User: How can an antibody grip a small, acidic protein surface where greasy side chains lie among charged ones? The target is acyl carrier protein from Synechococcaceae, and the binder is an antibody Fv.

Target sequence: MGESLPDKQELQDRLIEILHRISGADPSTIKPESLLMEDIGIDSLGFYEILIEADTSFGIRIKEEDLLKFRTVADIQSHLESLDIQPTHAETT

Starting binder: VH: EVQLVQSGAEVKKPGESLKISCKGSGYDFELSWMGWVRQMPGKGLEWMGIILVIWDATRYSPSFQGQVTISADKSISTAYLQWSSLKASDTAMYYCARQELSDVNLHFWGQGTLVTVSS VL: DIVMTQSPDSLAVSLGERATINCKSSQSLYISTIKRNVLAWYQQKPGQPPKLLIYWASTRESGVPDRFSGSGSGTDFTLTISSLQAEDVAVYYCQQSASRPYTFGQGTKVEIK

Predicted complex (target, then binder):
């Protein structure tokens, strides 16, 4: 059984905290329209950390090829929400 | 097969401009990171900066910020390193290198471009 | 800036013998989010570009012979060549990508004794 995604506001709050931890950017400056690299300072390691956090925090696996197409915070949140509609329930190993 | 092919050696004078190139093939150039590394004669390696091609988003080492411009033209799968005014201290070998999607490591390297700046 | 210090600066090893290169960082390279040490080793043969050997401190890049191994964590790392071959004559660099600017060690030259 996979973890269910929190509601939109809780997801946004948790995503802002994750981005703060990865980048050090002030959480109050992180908006849905914020640019991941230019505004927040996410770099290649930071993108990889987002991939890992999506899995560990939400049980959602982001494809590597989709990862680099994220421009804004809103892009990440929308992607997570779209994958929650098609949840990958944990299978026995 | 991933290949990075750099432009040929350059002999320049101080004050001249220069743009060297690195053409990538065998992978999705747009969804990739391209880095640049300097090696001064007889010296070690120095990371200069990186570009995420799809967004034209660049990050520079502080030592190189404002000294060079990193850019790319995704329509021809080519990354660039550019100086507006060369100095003799810019004499070095310059490498482009591509990162994998899933990590920060430089898995593929160009052959290098030797830039010589002398009066 | 994270300073990367290699030792020794040069080393001469007989064919078939073990070569050991140390790399120390001024700060920990461990990133708890990814549970990895963000440390890589590169080989540069004369007249050639660098080649990635080891990443995440201990993961061998595809196509790298298993005589090359990496170990260590935090601030102390080691590259080991278990049985030196003639084609291993090169300069070896460690590099951190845990914090900008990414930095290389000064290099270790390995020669045949």
């Amino acid at each position: 059984m996979g973890e269910s995604l929190p509601d939109k506001q809780e997801l946004q709050d948790r995503l802002i905290e994750i981005l703060h931890r990865i980048s050090g950017a002030d959480p109050s400056t992180i908006k849905p329209e914020s640019l991941l690299m230019e505004d927040i300072g996410i770099d290649s390691l930071g993108f990889y950390e987002i991939l890992i956090e999506a899995d560990t925090s939400f049980g959602i696996r982001i494809k590597e090829e989709d990862l680099l197409k994220f421009r804004t915070v809103a892009d990440i949140q929308s992607h997570l929400e779209s994958l929650d509609i098609q949840p990958t329930h944990a299978e026995t190993t | 097969e991933v290949q990075l092919v750099q432009s040929g050696a350059e002999v320049k004078k101080p004050g001249e401009s220069l743009k060297i190139s690195c053409k990538g093939s065998g992978y999705d150039f747009e969804l990739s990171w391209m880095g640049w590394v300097r090696q001064m004669p007889g010296k070690g390696l120095e990371w200069m900066g990186i570009i995420l091609v799809i967004w034209d988003a660049t990050r520079y080492s502080p030592s190189f910020q404002g000294q060079v411009t990193i850019s790319a033209d995704k329509s021809i799968s080519t990354a660039y390193l550019q100086w507006s005014s060369l100095k003799a201290s810019d004499t070095a070998m310059y490498y482009c290198a591509r990162q994998e999607l899933s990590d920060v490591n430089l898995h593929f390297w160009g052959q290098g471009t030797l830039v010589t700046v002398s009066s | 800036d994270i300073v990367m210090t290699q030792s020794p600066d040069s080393l001469a090893v007989s064919l078939g013998e073990r070569a050991t290169i140390n790399c120390k960082s001024s700060q920990s390279l461990y990133i708890s989010t990814i549970k990895r040490n963000v440390l890589a080793w590169y080989q540069q043969k004369p007249g050639q570009p660098p080649k990635l050997l080891i990443y995440w401190a201990s993961t061998r890049e595809s196509g790298v012979p298993d005589r090359f191994s990496g170990s260590g964590s935090g601030t102390d790392f080691t590259l080991t060549i278990s049985s030196l071959q003639a084609e291993d004559v090169a300069v070896y660099y460690c590099q951190q990508s845990a914090s900008r600017p990414y930095t290389f060690g000064q290099g270790t030259k390995v020669e045949i004794k």

Advisor: It has to cover the nonpolar patches, mostly on helices, while accommodating the polar groups around them. The structures and binding effects here are all computed, so treat them as plausible estimates rather than measurements. Numbering runs sequentially along each chain, not by an antibody scheme. Binder residues are marked heavy-chain or light-chain, and unmarked residues belong to the target.

User: The first step pairs light-chain p.Val38Ile and p.Ala98Pro, where both original residues only graze Leu45. What happens?

Advisor: Predicted binding is essentially unchanged. Both replacements still just skim Leu45, so they probably add little buried surface. The starting design stays.

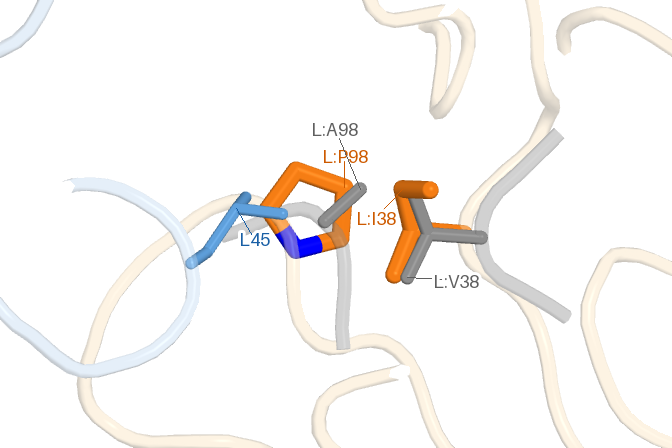
Light-chain p.Val38Ile and p.Ala98Pro near Leu45, with old side chains gray, new ones orange and target residues blue. The close-ups each come from a single predicted structure, whose polar contacts are dashed; some don't hold up in repeat predictions, and the text doesn't count them.

User: What about light-chain p.Thr33Phe with p.Ser97Thr? The threonine hydrogen-bonds to Glu49 and rests against Glu53, while the serine brushes Leu45.

Advisor: This is a far poorer predicted binder. The phenylalanine reaches Ile22 but loses the hydrogen bond, and the new threonine hardly meets Leu45. Putting a nonpolar ring against two carboxylates is the likelier cost.

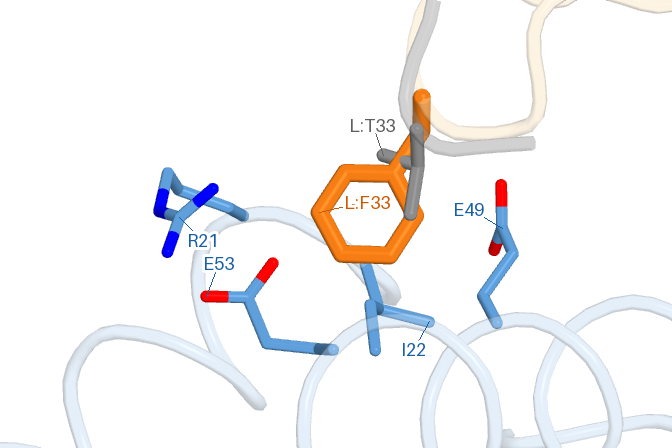
Light-chain p.Thr33Phe with Arg21, Ile22, Glu49 and Glu53.

User: Next come heavy-chain p.Leu52Pro and p.Arg59Thr. The leucine lies against Met37, Phe47 and Leu68, and the arginine touches Gly41 and hydrogen-bonds to the Met37 backbone.

Advisor: Predicted binding is reduced. Proline keeps only Met37, and threonine makes no lasting contact. The thinner hydrophobic packing or the missing bond could each be responsible.

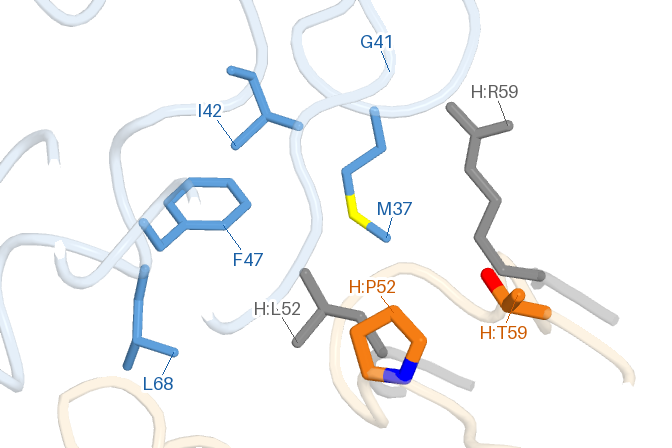
Heavy-chain p.Leu52Pro and p.Arg59Thr with Met37, Gly41, Phe47 and Leu68.

User: How do heavy-chain p.Trp33Leu and light-chain p.Ile31Val fare? The tryptophan spans Met37, Asp43, Ser44, Phe47 and Leu68, and the isoleucine grazes Leu45 and Glu49.

Advisor: They leave predicted binding about unchanged. Leucine retains only Ser44, and valine skims Glu49. New contacts from heavy-chain Trp55 to Phe70 and heavy-chain Arg59 to Met37 may compensate.

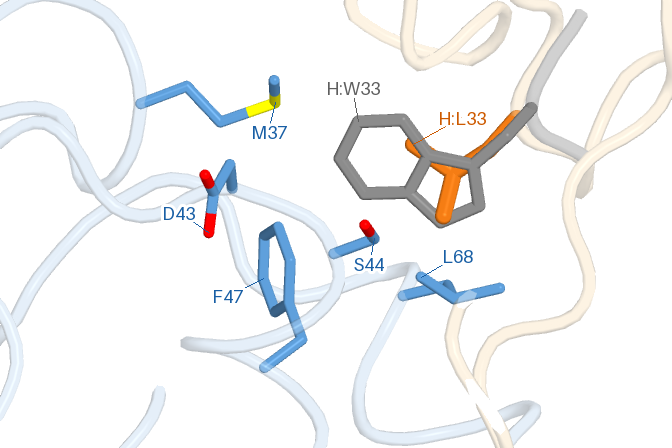
Heavy-chain p.Trp33Leu with Met37, Asp43, Ser44, Phe47 and Leu68.

User: And heavy-chain p.Gln99Ser with light-chain p.Ala98Trp? The glutamine hydrogen-bonds to Ser44, and the alanine is at the fringe of Leu45.

Advisor: Predicted binding is sharply reduced. The serine seems too short to keep the bond, and the tryptophan adds bulk with almost no contact. Heavy-chain contacts around Leu68 and Lys69 also rearrange, and either swap could be the cause.

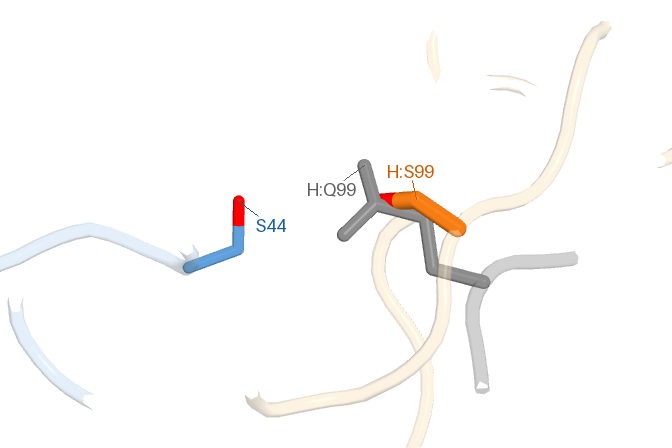
Heavy-chain p.Gln99Ser beside Ser44.

User: Now take heavy-chain p.Trp33Phe and p.Ala57Val. That tryptophan covers the patch around Phe47, and the alanine touches Met37.

Advisor: The result is a better predicted binder and becomes the best design so far, so both swaps carry forward. Phenylalanine keeps Ser44, Phe47 and Leu68 while releasing Met37 and Asp43. Valine touches both Met37 and Glu38. A compact ring and a fuller neighbor may fit more snugly, though their contributions can't be separated.

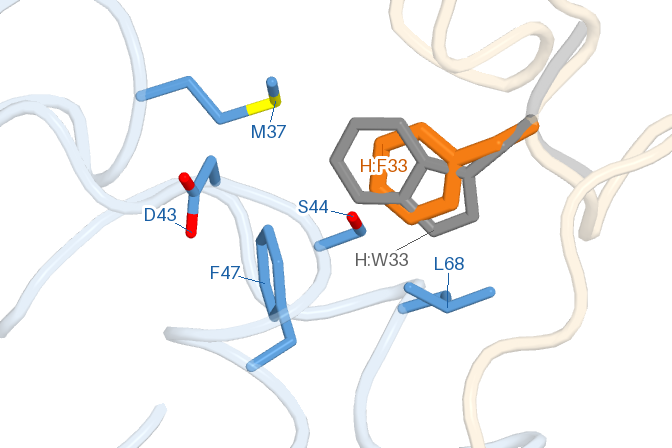
Heavy-chain p.Trp33Phe with Met37, Asp43, Ser44, Phe47 and Leu68.

User: From there, what do heavy-chain p.Phe33Leu and p.Trp55Tyr do? The phenylalanine has the contacts you just described, and the tryptophan hydrogen-bonds to the Leu68 backbone while lying along Lys69 and Arg71.

Advisor: They give a poorer predicted binder. Leucine holds only Leu68. Tyrosine keeps both basic neighbors and bonds to the Lys69 backbone instead. Since tyrosine preserves so much, the lost phenylalanine ring is the stronger suspect.

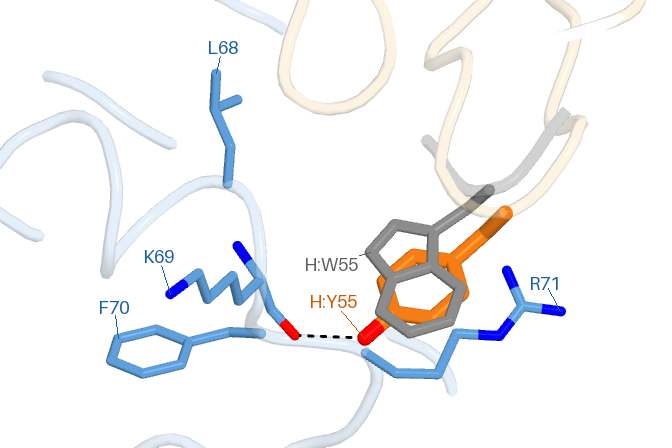
Heavy-chain p.Trp55Tyr with Leu68, Lys69, Phe70 and Arg71.

User: Suppose heavy-chain p.Trp55Phe joins light-chain p.Arg100Glu. The tryptophan has its backbone bond to Leu68, and the arginine forms a salt bridge with Asp43.

Advisor: Predicted binding is roughly unchanged. Phenylalanine lacks the bond but sits against Lys69, Phe70 and Arg71, while glutamate brings a like charge close to Asp43. Unless the swaps offset each other, neither original polar link appears essential.

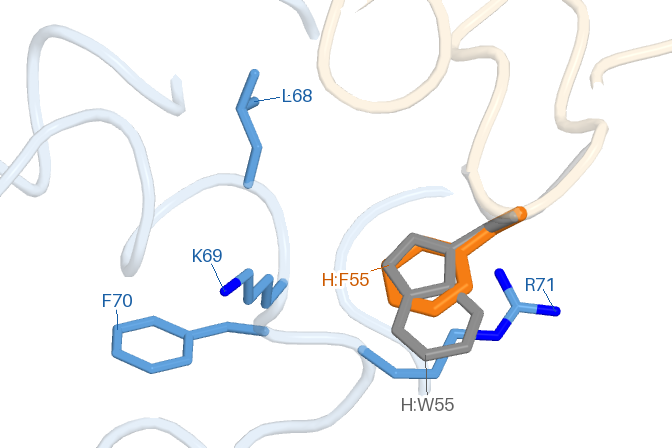
Heavy-chain p.Trp55Phe with Leu68, Lys69, Phe70 and Arg71.

User: What of heavy-chain p.His107Ala with light-chain p.Arg100Gln? The histidine has no persistent target contact, and the arginine pairs with Asp43.

Advisor: Predicted binding is improved, and both swaps enter the best design so far. Alanine stays clear of the target, and glutamine only brushes Asp43. The contacts don't explain the gain, and neither swap can be credited alone.

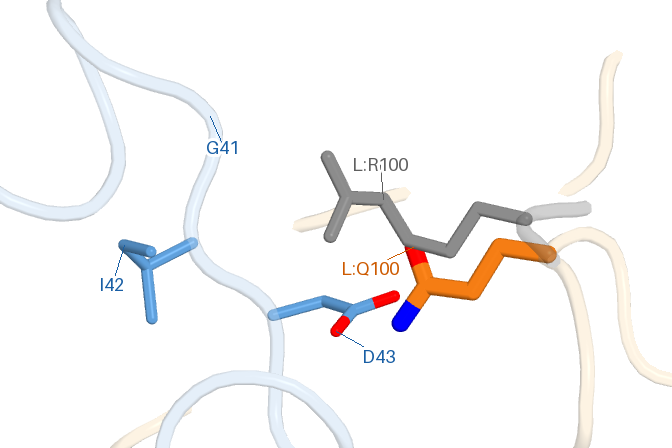
Light-chain p.Arg100Gln with Gly41, Ile42 and Asp43.

User: On that design, consider heavy-chain p.Leu31Arg and light-chain p.Thr33Ser. The leucine touches Glu65, Leu68 and Lys69, and the threonine bonds to Glu49 and leans on it and Glu53.

Advisor: This pair makes a poorer predicted binder. Arginine keeps only Lys69, setting positive charge beside positive charge. Serine retains the hydrogen bond but, without the methyl group, loses the packing. Both changes plausibly hurt.

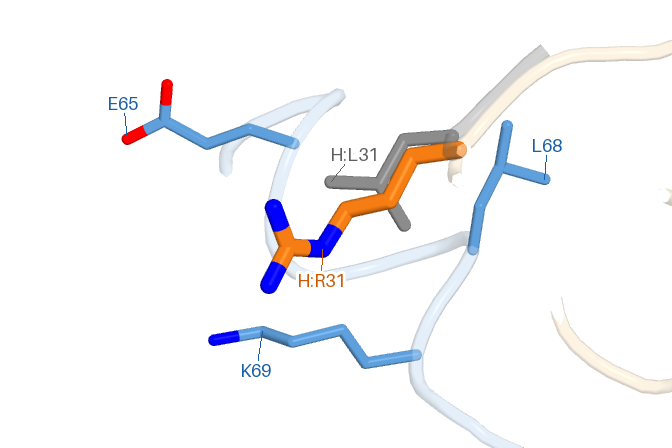
Heavy-chain p.Leu31Arg with Glu65, Leu68 and Lys69.

User: How about heavy-chain p.Val104Ile and light-chain p.Tyr102Gln? The valine meets Leu45, and the tyrosine now hydrogen-bonds to Ser44.

Advisor: Predicted binding is more or less unchanged, so neither is kept. Isoleucine extends to Tyr48 as well as Leu45, while glutamine scarcely reaches Ser44. Extra packing may balance the lost bond, or both may matter little.

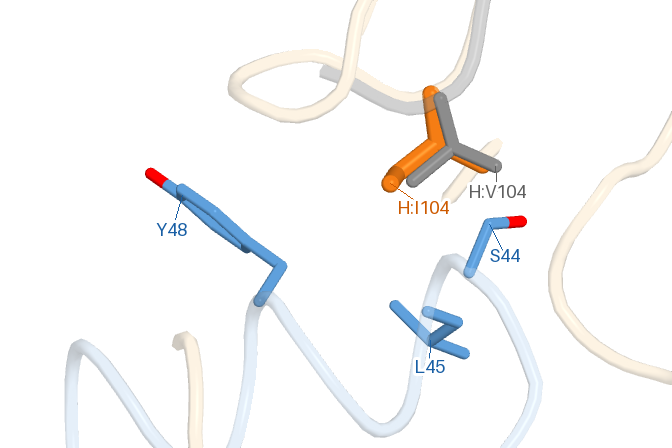
Heavy-chain p.Val104Ile with Ser44, Leu45 and Tyr48.

User: Another step combines light-chain p.Ser32Asp and p.Ile34Val. The serine makes no regular contact, and the isoleucine nestles against Tyr48, Glu49 and Ile52.

Advisor: Again predicted binding is effectively unchanged. Aspartate stays off the target, and valine gives up Glu49 but keeps Tyr48 and Ile52, probably the contacts that count for a nonpolar side chain.

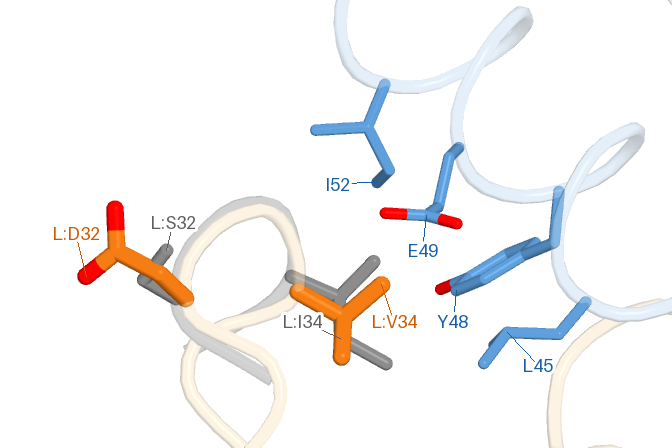
Light-chain p.Ile34Val and p.Ser32Asp with Leu45, Tyr48, Glu49 and Ile52.

User: What follows from heavy-chain p.Ser32Val and p.Trp55Asp? The serine grazes Leu68, and the tryptophan bonds to its backbone and covers Lys69 and Arg71.

Advisor: Predicted binding is reduced. Valine remains marginal, and aspartate touches only Arg71, forming no salt bridge. The long lysine and arginine side chains seem to suit a broad ring better than a short opposite charge.

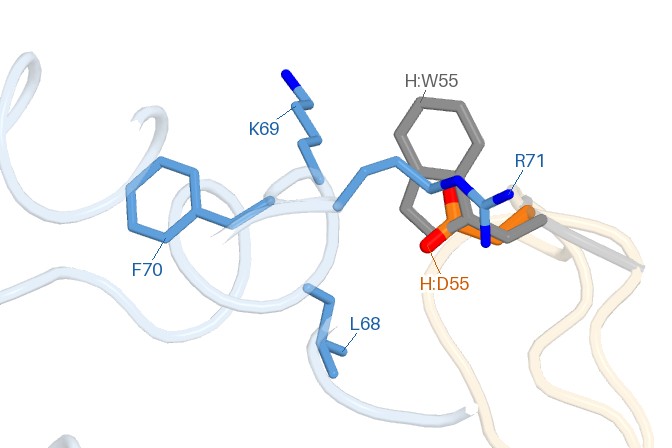
Heavy-chain p.Trp55Asp with Leu68, Lys69, Phe70 and Arg71.

User: And heavy-chain p.Phe33Leu with light-chain p.Ile31Leu? The phenylalanine contacts Ser44, Phe47 and Leu68, and the isoleucine now rests on Leu45.

Advisor: That is a much poorer predicted binder. The light-chain leucine keeps Leu45, but the heavy-chain leucine holds only Ser44. Losing the ring probably costs hydrophobic packing. Leucine was tolerated in place of the original tryptophan, however, so the penalty may depend on the accompanying residues.

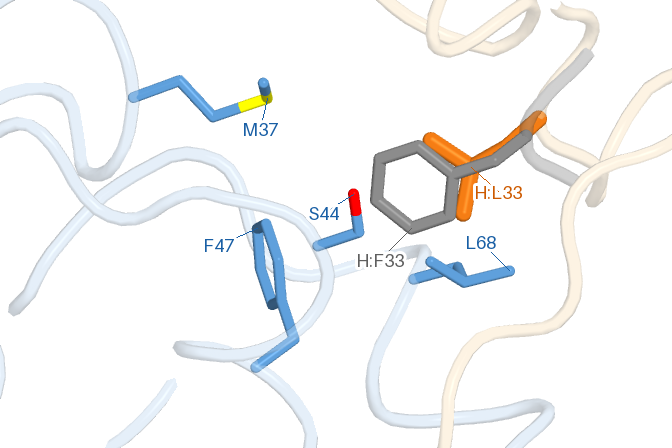
Heavy-chain p.Phe33Leu with Met37, Ser44, Phe47 and Leu68.

User: What happens with heavy-chain p.Gln99Glu and light-chain p.Ile31Thr? The glutamine bonds to Ser44, and the isoleucine touches Leu45.

Advisor: The pair leaves predicted binding nearly unchanged and isn't adopted. Glutamate keeps the Ser44 bond, suggesting that reach matters more than charge there. Threonine trades Leu45 for a hydrogen bond to Glu49.

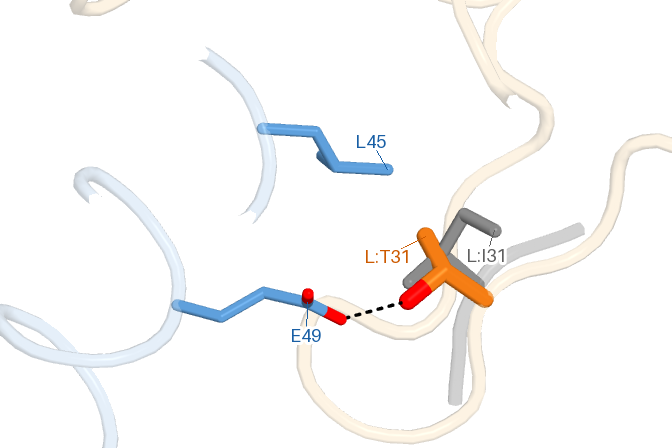
Light-chain p.Ile31Thr with Leu45 and Glu49.

User: Consider heavy-chain p.Leu101His with light-chain p.Tyr102Leu. The leucine contacts Phe47, Tyr48, Glu64 and Leu68, and the tyrosine bonds to Ser44.

Advisor: Predicted binding stays about unchanged. Histidine meets Glu64 and Leu67, and the new leucine has no lasting contact. The contacts don't show why these losses cost so little.

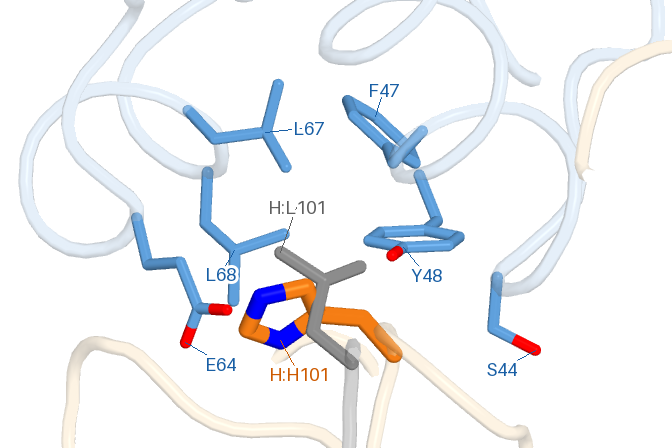
Heavy-chain p.Leu101His with Ser44, Phe47, Tyr48, Glu64, Leu67 and Leu68.

User: How do heavy-chain p.Ser32Trp and light-chain p.Thr33Glu do? The serine skims Leu68, and the threonine bonds to Glu49 and touches Glu53.

Advisor: Predicted binding is greatly reduced. Glutamate replaces the hydrogen bond with a like charge near Glu49, which probably repels it. Tryptophan hardly engages Leu68 and may disturb heavy-chain Leu31, which loses Glu65 and Leu68.

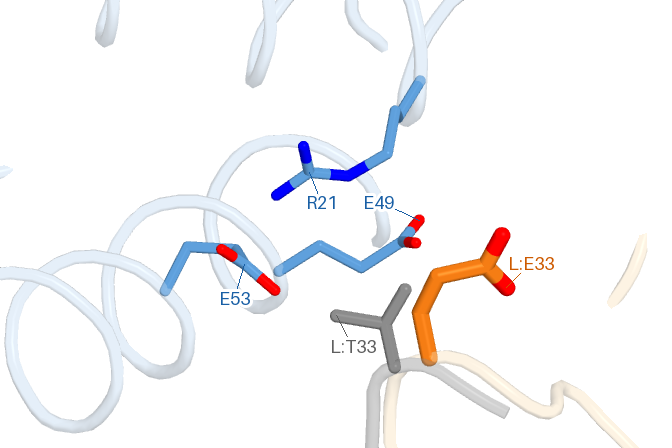
Light-chain p.Thr33Glu with Arg21, Glu49 and Glu53.

User: Which design comes out best overall?

Advisor: The one with heavy-chain p.Trp33Phe, p.Ala57Val and p.His107Ala, plus light-chain p.Arg100Gln. It is a better predicted binder than the start, and its interface is modelled with confidence.

Final sequence: VH: EVQLVQSGAEVKKPGESLKISCKGSGYDFELSFMGWVRQMPGKGLEWMGIILVIWDVTRYSPSFQGQVTISADKSISTAYLQWSSLKASDTAMYYCARQELSDVNLAFWGQGTLVTVSS VL: DIVMTQSPDSLAVSLGERATINCKSSQSLYISTIKRNVLAWYQQKPGQPPKLLIYWASTRESGVPDRFSGSGSGTDFTLTISSLQAEDVAVYYCQQSASQPYTFGQGTKVEIK

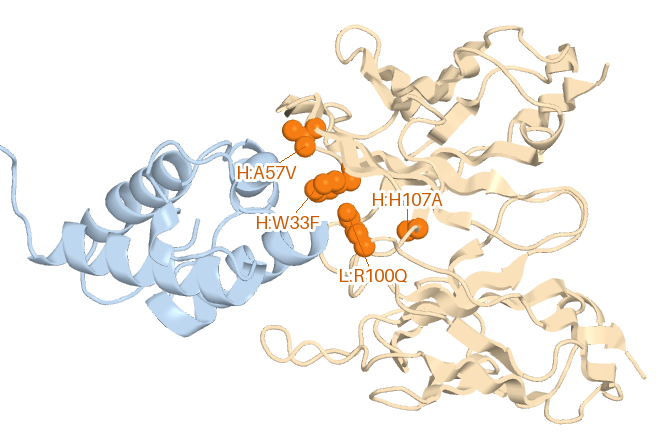
The whole final complex, with the target pale blue, the binder pale orange and the side chains that differ from the start as orange spheres.

User: So what does this target want from a binder?

Advisor: Every step changed two residues, so preferences at single positions are inferences. The predictions favor nonpolar cover over Met37, Phe47 and Leu68, supplied by heavy-chain Leu31, Phe33, Leu52 and Val57. They also favor an aromatic ring at heavy-chain position 55, along Lys69 and Arg71. Small branched side chains serve at heavy-chain position 104, against Leu45, and at light-chain position 34, against Tyr48 and Ile52.

Among polar contacts, they favor light-chain Thr33, which both bonds to and packs against Glu49, and a heavy-chain residue 99 long enough to bond to Ser44. The salt bridge to Asp43 appears dispensable.

The changes to avoid, by these predictions, are a ring or an acid at light-chain position 33, a positive charge at heavy-chain position 31, and lost packing at heavy-chain positions 52 and 55 or from heavy-chain Phe33. Tryptophan at positions that only skim the target also looks unfavorable.